User: The target is a DUF3757 domain-containing protein from Legionella: MCNWDRIIGLALMGFSAFLQAKTYIPQCPKEINTLERIQTSPDGWETLSGIKNNYLGNVSFYSGHPKGQASLKPNRINKKKAEWKFSPHDTIYIVCHYNQTGIELTQQLPQKTKGCTVIFNPNAKGPYGFLPQKITCNQ

The starting minibinder is: MSLLDRIREARENGSVVLGVARKELPDGTVEYHVSRYGFDDDIDEWIDNDEPVKVPLEELLELRAAVR

Computed backbone of the complex, before any changes:
Amino acid sequence: MCNWDRIIGLALMGFSAFLQAKTYIPQCPKEINTLERIQTSPDGWETLSGIKNNYLGNVSFYSGHPKGQASLKPNRINKKKAEWKFSPHDTIYIVCHYNQTGIELTQQLPQKTKGCTVIFNPNAKGPYGFLPQKITCNQ
Amino acid sequence: MSLLDRIREARENGSVVLGVARKELPDGTVEYHVSRYGFDDDIDEWIDNDEPVKVPLEELLELRAAVR
Repeated sequence: MCNWDRIIGLALMGFSAFLQAKTYIPQCPKEINTLERIQTSPDGWETLSGIKNNYLGNVSFYSGHPKGQASLKPNRINKKKAEWKFSPHDTIYIVCHYNQTGIELTQQLPQKTKGCTVIFNPNAKGPYGFLPQKITCNQ
Repeated sequence: MSLLDRIREARENGSVVLGVARKELPDGTVEYHVSRYGFDDDIDEWIDNDEPVKVPLEELLELRAAVR
């Protein structure tokens, strides 16, 4: 009945053995489908609604909800990749941007996310720059 | 030349990435401090224009539309 301190110490040493960076891949859909319509038809005009396929054009990261507008500048960016390192106090949202639409997709990243990298296709450019090819994050 | 004009010009010459720092003042007002990277197609390189400019929210939304 005298091994409680040893059991606690062994458990802590066991948890230390599992501390390692984990990589995961947040998914921005490569394409979304949108239906365009005018909010209010001008007097004397008929509107014709449009259907579009919108392709992923950019990826960004925000400190806090994207409605707060705090889009993070990459710590490093070149034609091959962009890298972000996050403060441990930040709650990070990924934002997926699509060509020819203002519609964006967002989700909150896990709170323990330490950074993300977006790998570009250096041979493919859109209006936002080189097209994102792969997104990786680490914890 | 306004920040919006500079961004439109840079966008015509390449891609632009905006960084936005949100600052809430003690009286509850919010400031947006905008900085940018611009991609220079001639030298194939991102240029860091690291001097932030304070803009109101309405103008920030115009800047984001211009970068798209």

How does it sit?

Model: Every structure and outcome here is a model's prediction, with nothing measured. The binder's first strand pairs with target Ser71 through the backbone of Val20. Binder Val20, Tyr32, Leu57, Leu60 and Arg64 surround target Gln69. Binder Tyr37, Phe39 and Trp46 lie along the target stretch from Lys73 to Lys79, while nearby aspartates pair with target lysines.

User: The start is our incumbent, the design to beat. Its Val20 rests against target Gln69. Which way does p.Val20Ile move predicted binding?

Model: Sharply downward. The candidate has no reliable docked position. Isoleucine adds just one carbon, so space here is probably tight.

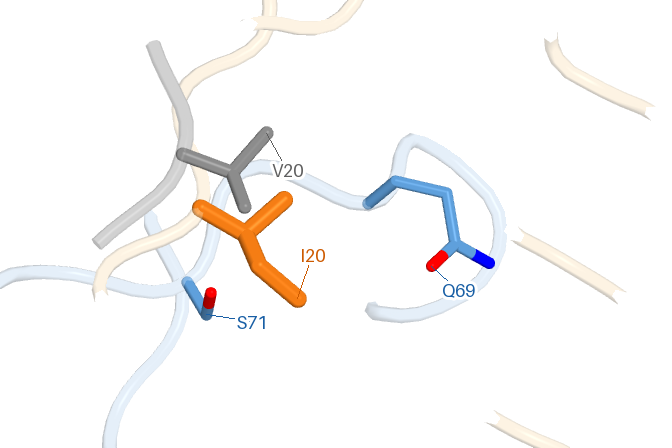
Binder p.Val20Ile is overlaid on the incumbent's pose, with the old side chain gray, the new orange, and target Gln69 and Ser71 blue. In every panel, a dashed line is a polar contact in that particular model; the description keeps to bonds found in a majority of the models.

User: Binder Tyr37, on the second strand, touches target Lys73, Pro74 and Ile77 and hydrogen-bonds to that proline's backbone. Is p.Tyr37Gln predicted to bind more strongly?

Model: No, far more weakly, and its placement is uncertain. Glutamine can hydrogen-bond, but likely cannot replace the ring's reach and broad surface.

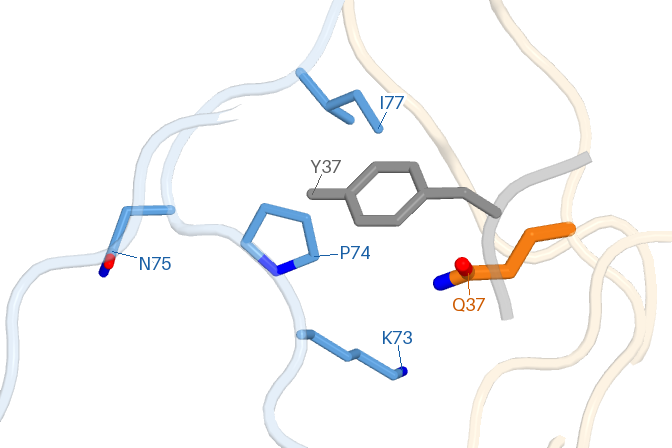
Mutation p.Tyr37Gln appears with target Lys73, Pro74, Asn75 and Ile77.

User: Back at binder Val20, beside target Gln69 and Ser71, is p.Val20Gln stronger or weaker than the incumbent?

Model: Much weaker in the prediction, with no settled pose. Both replacements are larger than valine, which suggests a size limit whatever the polarity.

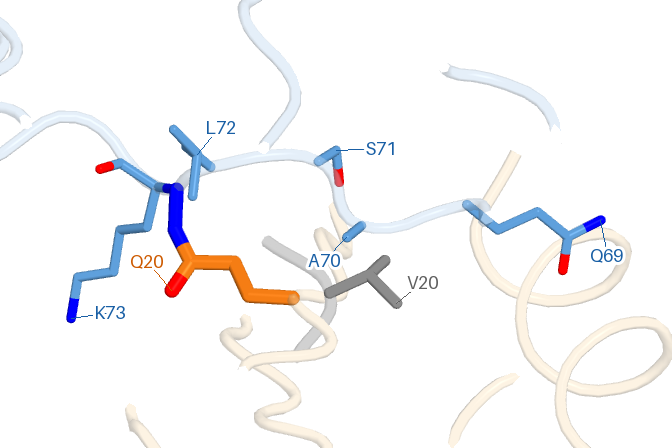
Mutation p.Val20Gln appears with target Gln69 through Lys73.

User: Binder Tyr32, on the second strand, leans on target Gln69. True or false: p.Tyr32Thr changes binding very little.

Model: False; predicted binding deteriorates greatly, and no dependable complex emerges. Threonine is probably too short to cover the target glutamine.

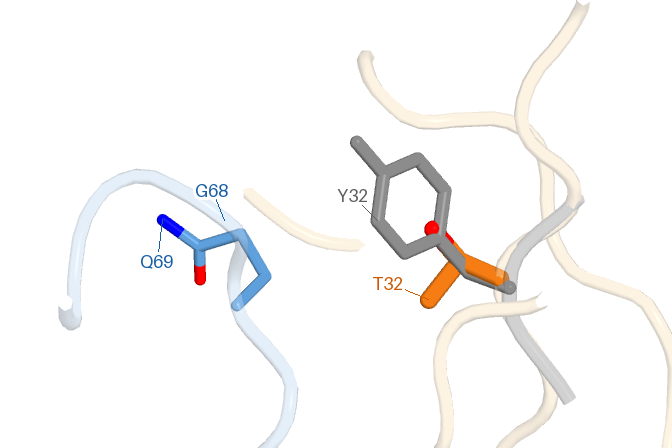
Mutation p.Tyr32Thr is overlaid on the incumbent's pose by target Gly68 and Gln69.

User: Binder Leu60 meets target Gln69 from the second helix. Is binding preserved in p.Leu60His?

Model: No, it is predicted to fall steeply, leaving the pose unresolved. A polar, flat ring may fit poorly where leucine supplies nonpolar packing.

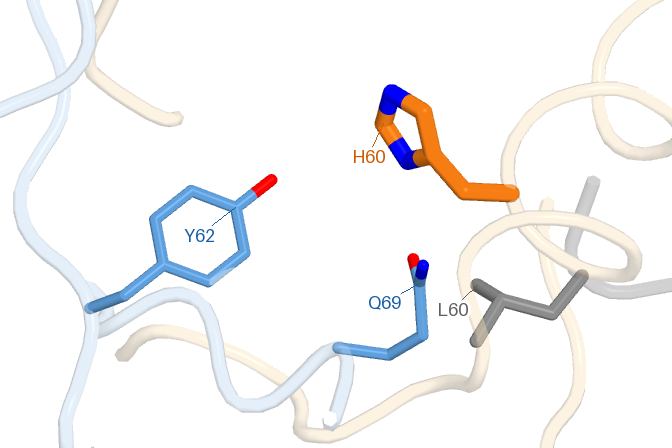
Mutation p.Leu60His is overlaid on the incumbent's pose by target Tyr62 and Gln69.

User: Binder Arg36, on the second strand, has no lasting target contact. Does p.Arg36Tyr hold on as well?

Model: Yes, and far better by prediction, so it becomes the incumbent. The tyrosine only grazes target Lys73, while binder Leu57 leaves target Gln69 and binder Arg64 loses its hydrogen bond to target Tyr62. These contacts don't explain the gain. Tyrosine may steady the strand, or shedding positive charge may suit this lysine-rich surface.

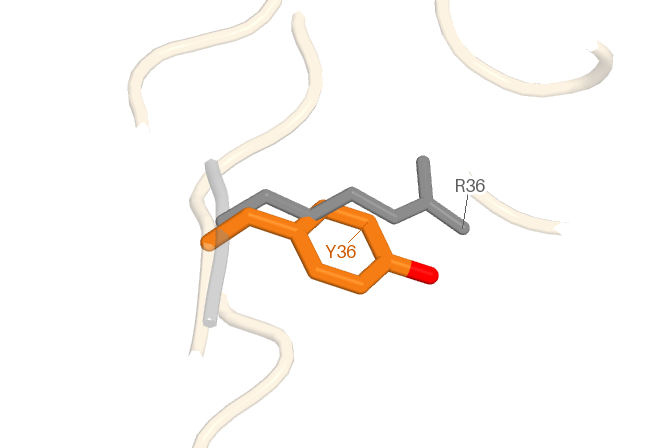
Mutation p.Arg36Tyr appears with no target residue close enough to draw.

User: Binder Phe39, further along that strand, now lies against target Lys79 and Phe130. Which way does p.Phe39Asp shift binding?

Model: Far downward in the model, with no credible pose. A possible charge pair with the lysine apparently cannot make up for lost aromatic packing.

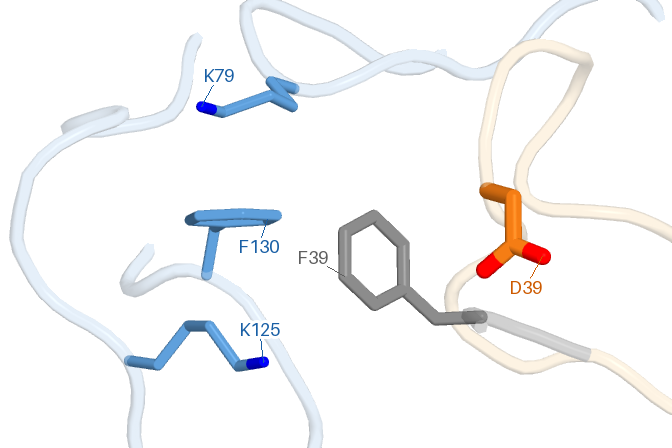
Mutation p.Phe39Asp is overlaid on the incumbent's pose by target Lys79, Lys125 and Phe130.

User: Binder Ser15, in a loop, touches target Tyr128 and hydrogen-bonds to the backbone of target Gly129. Is p.Ser15Leu a stronger binder?

Model: No, it is expected to bind about as well, so the incumbent stays. Leucine contacts target Lys125, Tyr128, Gly129 and Phe130, and binder Trp46 gains contacts too. Losing the serine's hydrogen bond, and polar links from binder Asp50 and Arg68, may offset that.

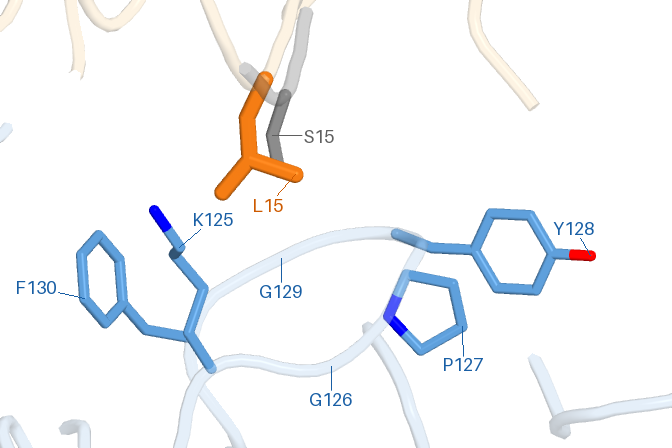
Mutation p.Ser15Leu appears with target Lys125 through Phe130.

User: Binder Arg22, on the first strand, rests on target Gly68. Is p.Arg22Glu stronger or weaker?

Model: Far weaker, as modelled, with no trustworthy placement. The shorter side chain may miss that contact, and the reversed charge may add to the cost.

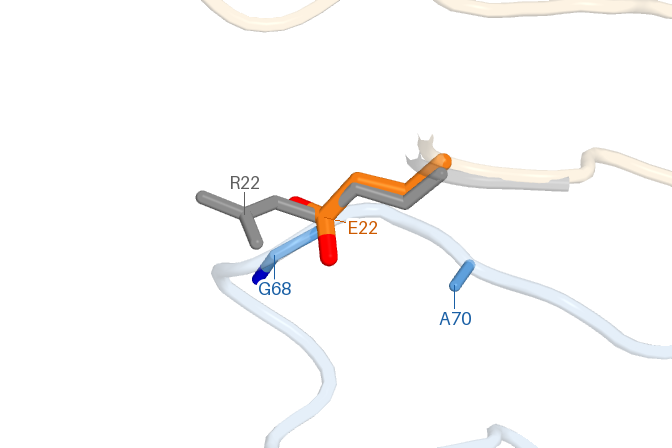
Mutation p.Arg22Glu appears with target Gly68 and Ala70.

User: Binder Asp41 forms a salt bridge from a loop to target Lys125. True or false: p.Asp41Ala makes little difference.

Model: True of predicted binding, and the incumbent stands. Alanine keeps no regular target contact, so the bridge seems dispensable, perhaps because water competes for those charges.

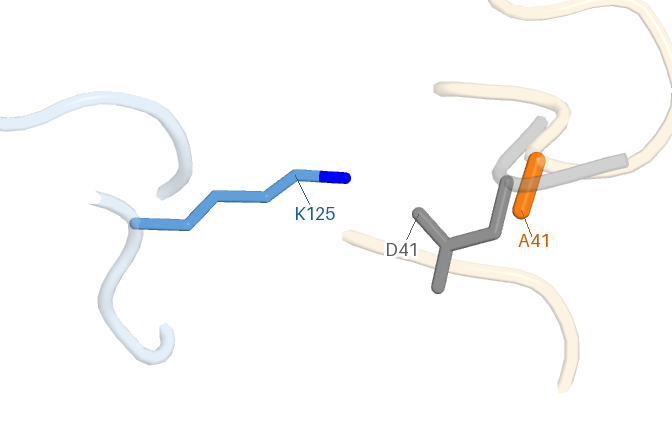
Mutation p.Asp41Ala appears with target Lys125.

User: Binder Tyr37 still covers target Lys73, Pro74 and Ile77. Does p.Tyr37Asn preserve binding?

Model: No, computed binding is reduced. Asparagine only brushes those residues. Elsewhere, binder Leu18 and Arg64 gain hydrogen bonds while binder Arg68 loses some. As with glutamine, a small amide seems a poor substitute for the ring.

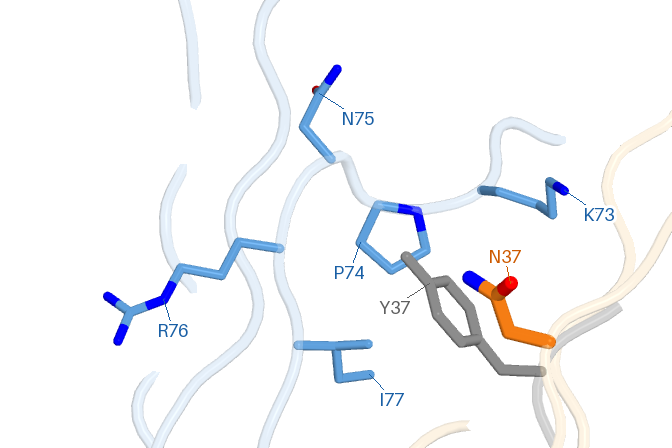
Mutation p.Tyr37Asn appears with target Lys73 through Ile77.

User: Binder Tyr32 still sits against target Gln69. Does p.Tyr32Glu hold on as well as the incumbent?

Model: No, its predicted hold is far poorer, with no clear docking. Since threonine also does badly, the target glutamine probably favors an aromatic face.

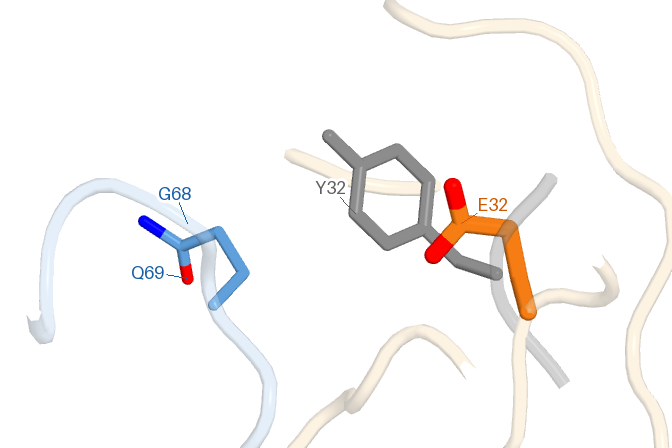
Mutation p.Tyr32Glu is overlaid on the incumbent's pose by target Gly68 and Gln69.

User: Binder Gly19, on the first strand, lightly touches target Ser71 and Lys73. In which direction does p.Gly19Glu take binding?

Model: Steeply downward, by prediction. Glutamate presses against target Lys73, and binder Leu18, Leu57 and Arg64 gain contacts. However, binder Tyr37 loses target Pro74, and binder Phe39 loses target Phe130. Adding a side chain likely pries the aromatic patch away, despite the attractive charge.

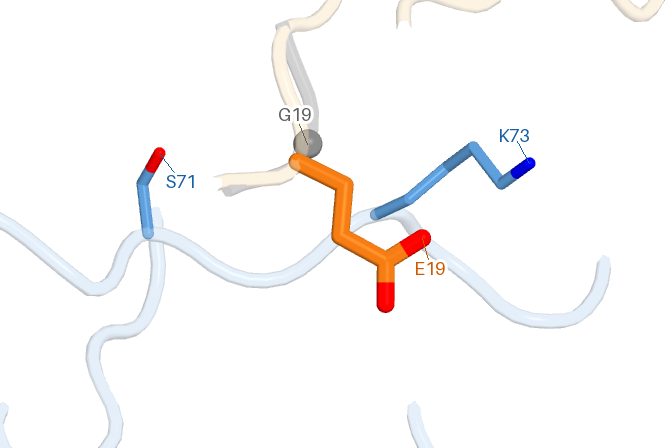
Mutation p.Gly19Glu appears with target Ser71 and Lys73.

User: Binder Asp44, on the third strand, lies against target Lys79 in a salt bridge. Is p.Asp44Tyr stronger?

Model: No, it is modelled as much weaker, without a reliable pose. Lost charge pairing, added bulk or both could be responsible.

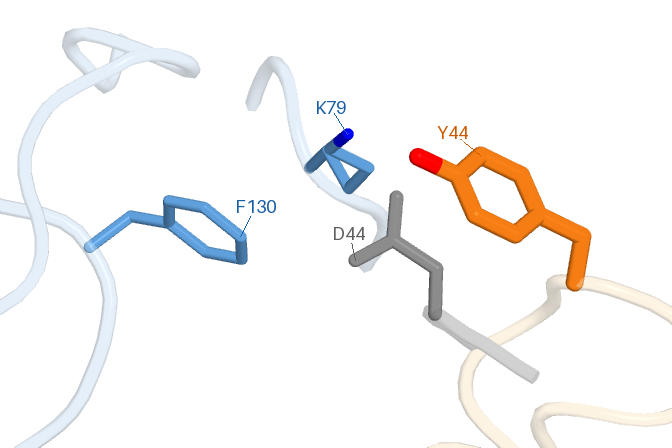
Mutation p.Asp44Tyr is overlaid on the incumbent's pose by target Lys79 and Phe130.

User: Binder Pro52 sits in a loop without consistent target contact. Is p.Pro52Val stronger or weaker?

Model: Stronger in the prediction, and it joins p.Arg36Tyr in the incumbent. Valine makes no consistent contact either. Binder Ser35 gains a hydrogen bond to target Lys73, binder Asp50 loses its bridge to that lysine, and binder Arg68 loses hydrogen bonds. The benefit is probably indirect, perhaps from freeing a backbone that proline constrains.

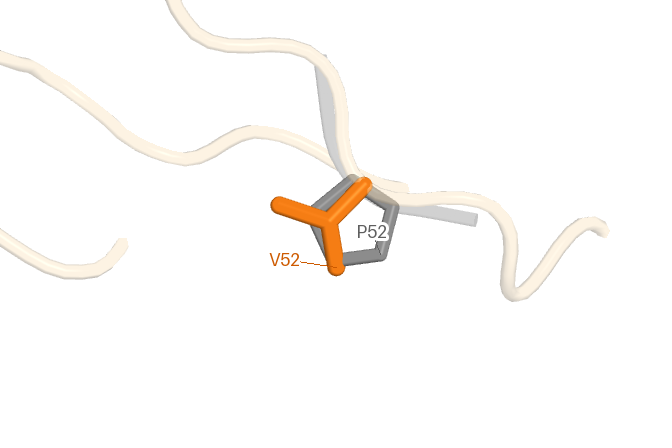
Mutation p.Pro52Val appears with no target residue close enough to draw.

User: Binder Arg22 still touches target Gly68. True or false: p.Arg22Met leaves binding nearly unchanged.

Model: False; expected binding deteriorates. Methionine just skims target Gly68 and Ala70. Together with the glutamate result, this suggests that arginine's reach or positive charge matters.

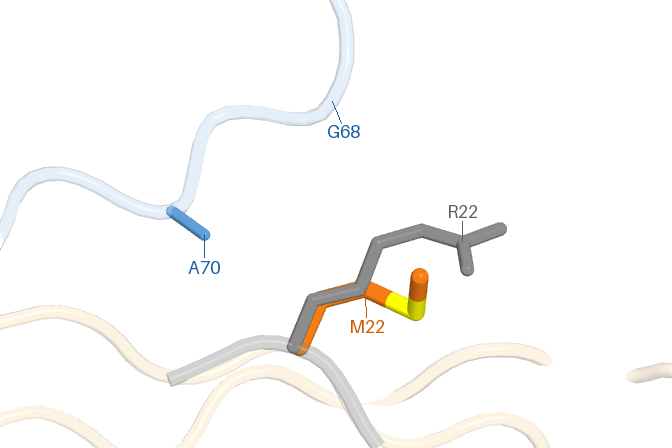
Mutation p.Arg22Met appears with target Gly68 and Ala70.

User: Binder Val30, on the second strand, has no persistent target contact. Is binding preserved in p.Val30Thr?

Model: Yes, essentially preserved in the model, though the mutation isn't carried forward. Threonine also stays off the interface, and its similar branched shape probably suits the strand.

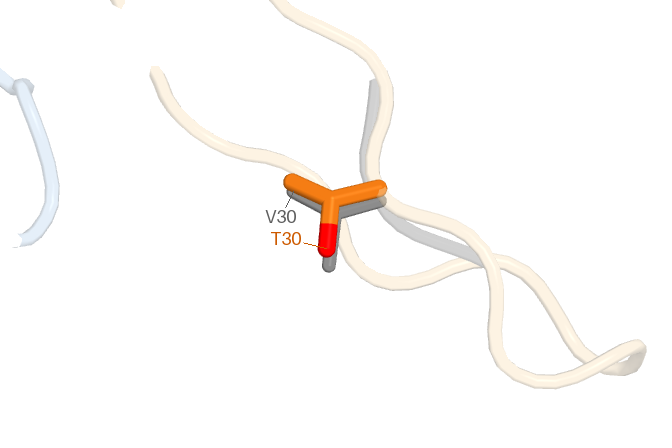
Mutation p.Val30Thr appears with no target residue close enough to draw.

User: With Val52 in place, binder Asp44 still pairs with target Lys79. Does p.Asp44Tyr hold on as well as this incumbent?

Model: No, it is predicted to hold far less well, again with no definite pose. The preference for a small acidic residue over tyrosine seems to survive the loop change.

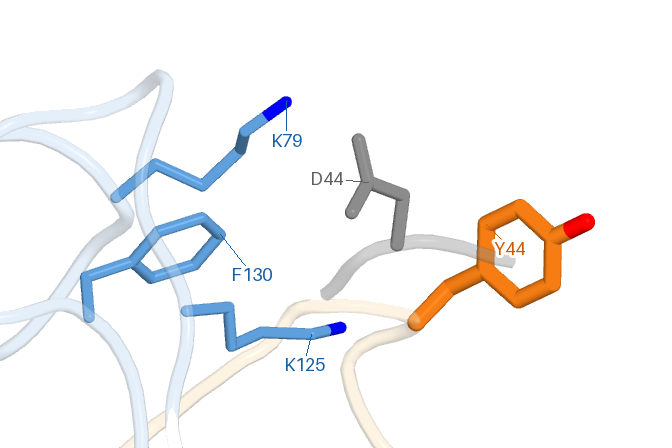
Mutation p.Asp44Tyr is overlaid on the incumbent's pose by target Lys79, Lys125 and Phe130.

User: Binder Arg11, on the first helix, hydrogen-bonds to the backbone of target Pro127. Which way does p.Arg11Asn move binding?

Model: Downward, as computed. Asparagine keeps no stable contact, and binder Ser15 also loses its hydrogen bond to that proline. Arginine's length probably helps tether this target loop.

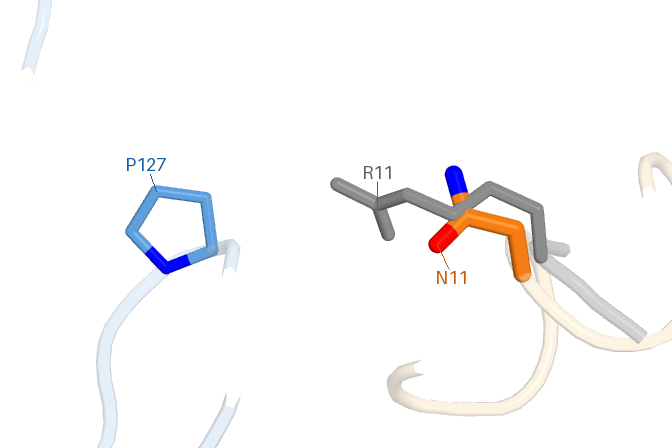
Mutation p.Arg11Asn appears with target Pro127.

User: Which design comes out best overall?

Model: The p.Arg36Tyr/p.Pro52Val candidate, which has a confidently modelled interface and is predicted to bind far better than the start: MSLLDRIREARENGSVVLGVARKELPDGTVEYHVSYYGFDDDIDEWIDNDEVVKVPLEELLELRAAVR

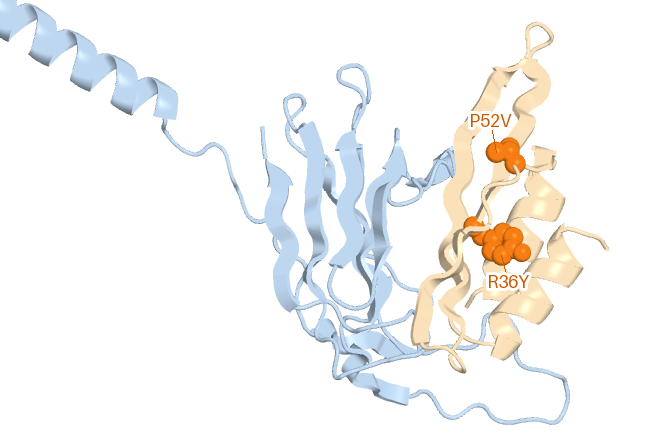
The final complex shows the target pale blue and the binder pale orange, with binder Tyr36 and Val52 as orange spheres.

User: What does this target want from a binder?

Model: The predictions favor a close-fitting strand beside target Ser71, with tiny Gly19 and compact Val20 on the binder. They favor the binder's aromatic Tyr32 and nonpolar Leu60 around target Gln69, and its Tyr37 and Phe39 rings over target Pro74, Ile77 and Phe130. Binder Asp44 supplies a small acidic partner for target Lys79, while the long binder Arg11 and Arg22 reach target Pro127 and Gly68.

Both gains, binder Tyr36 and Val52, come from positions with little or no direct contact, and binder positions 15, 30 and 41 tolerate the mutations tried. The predictions disfavor crowding the paired strand, trading interface rings or leucine for polar side chains, shortening those two arginines, or putting a bulky neutral residue at binder position 44.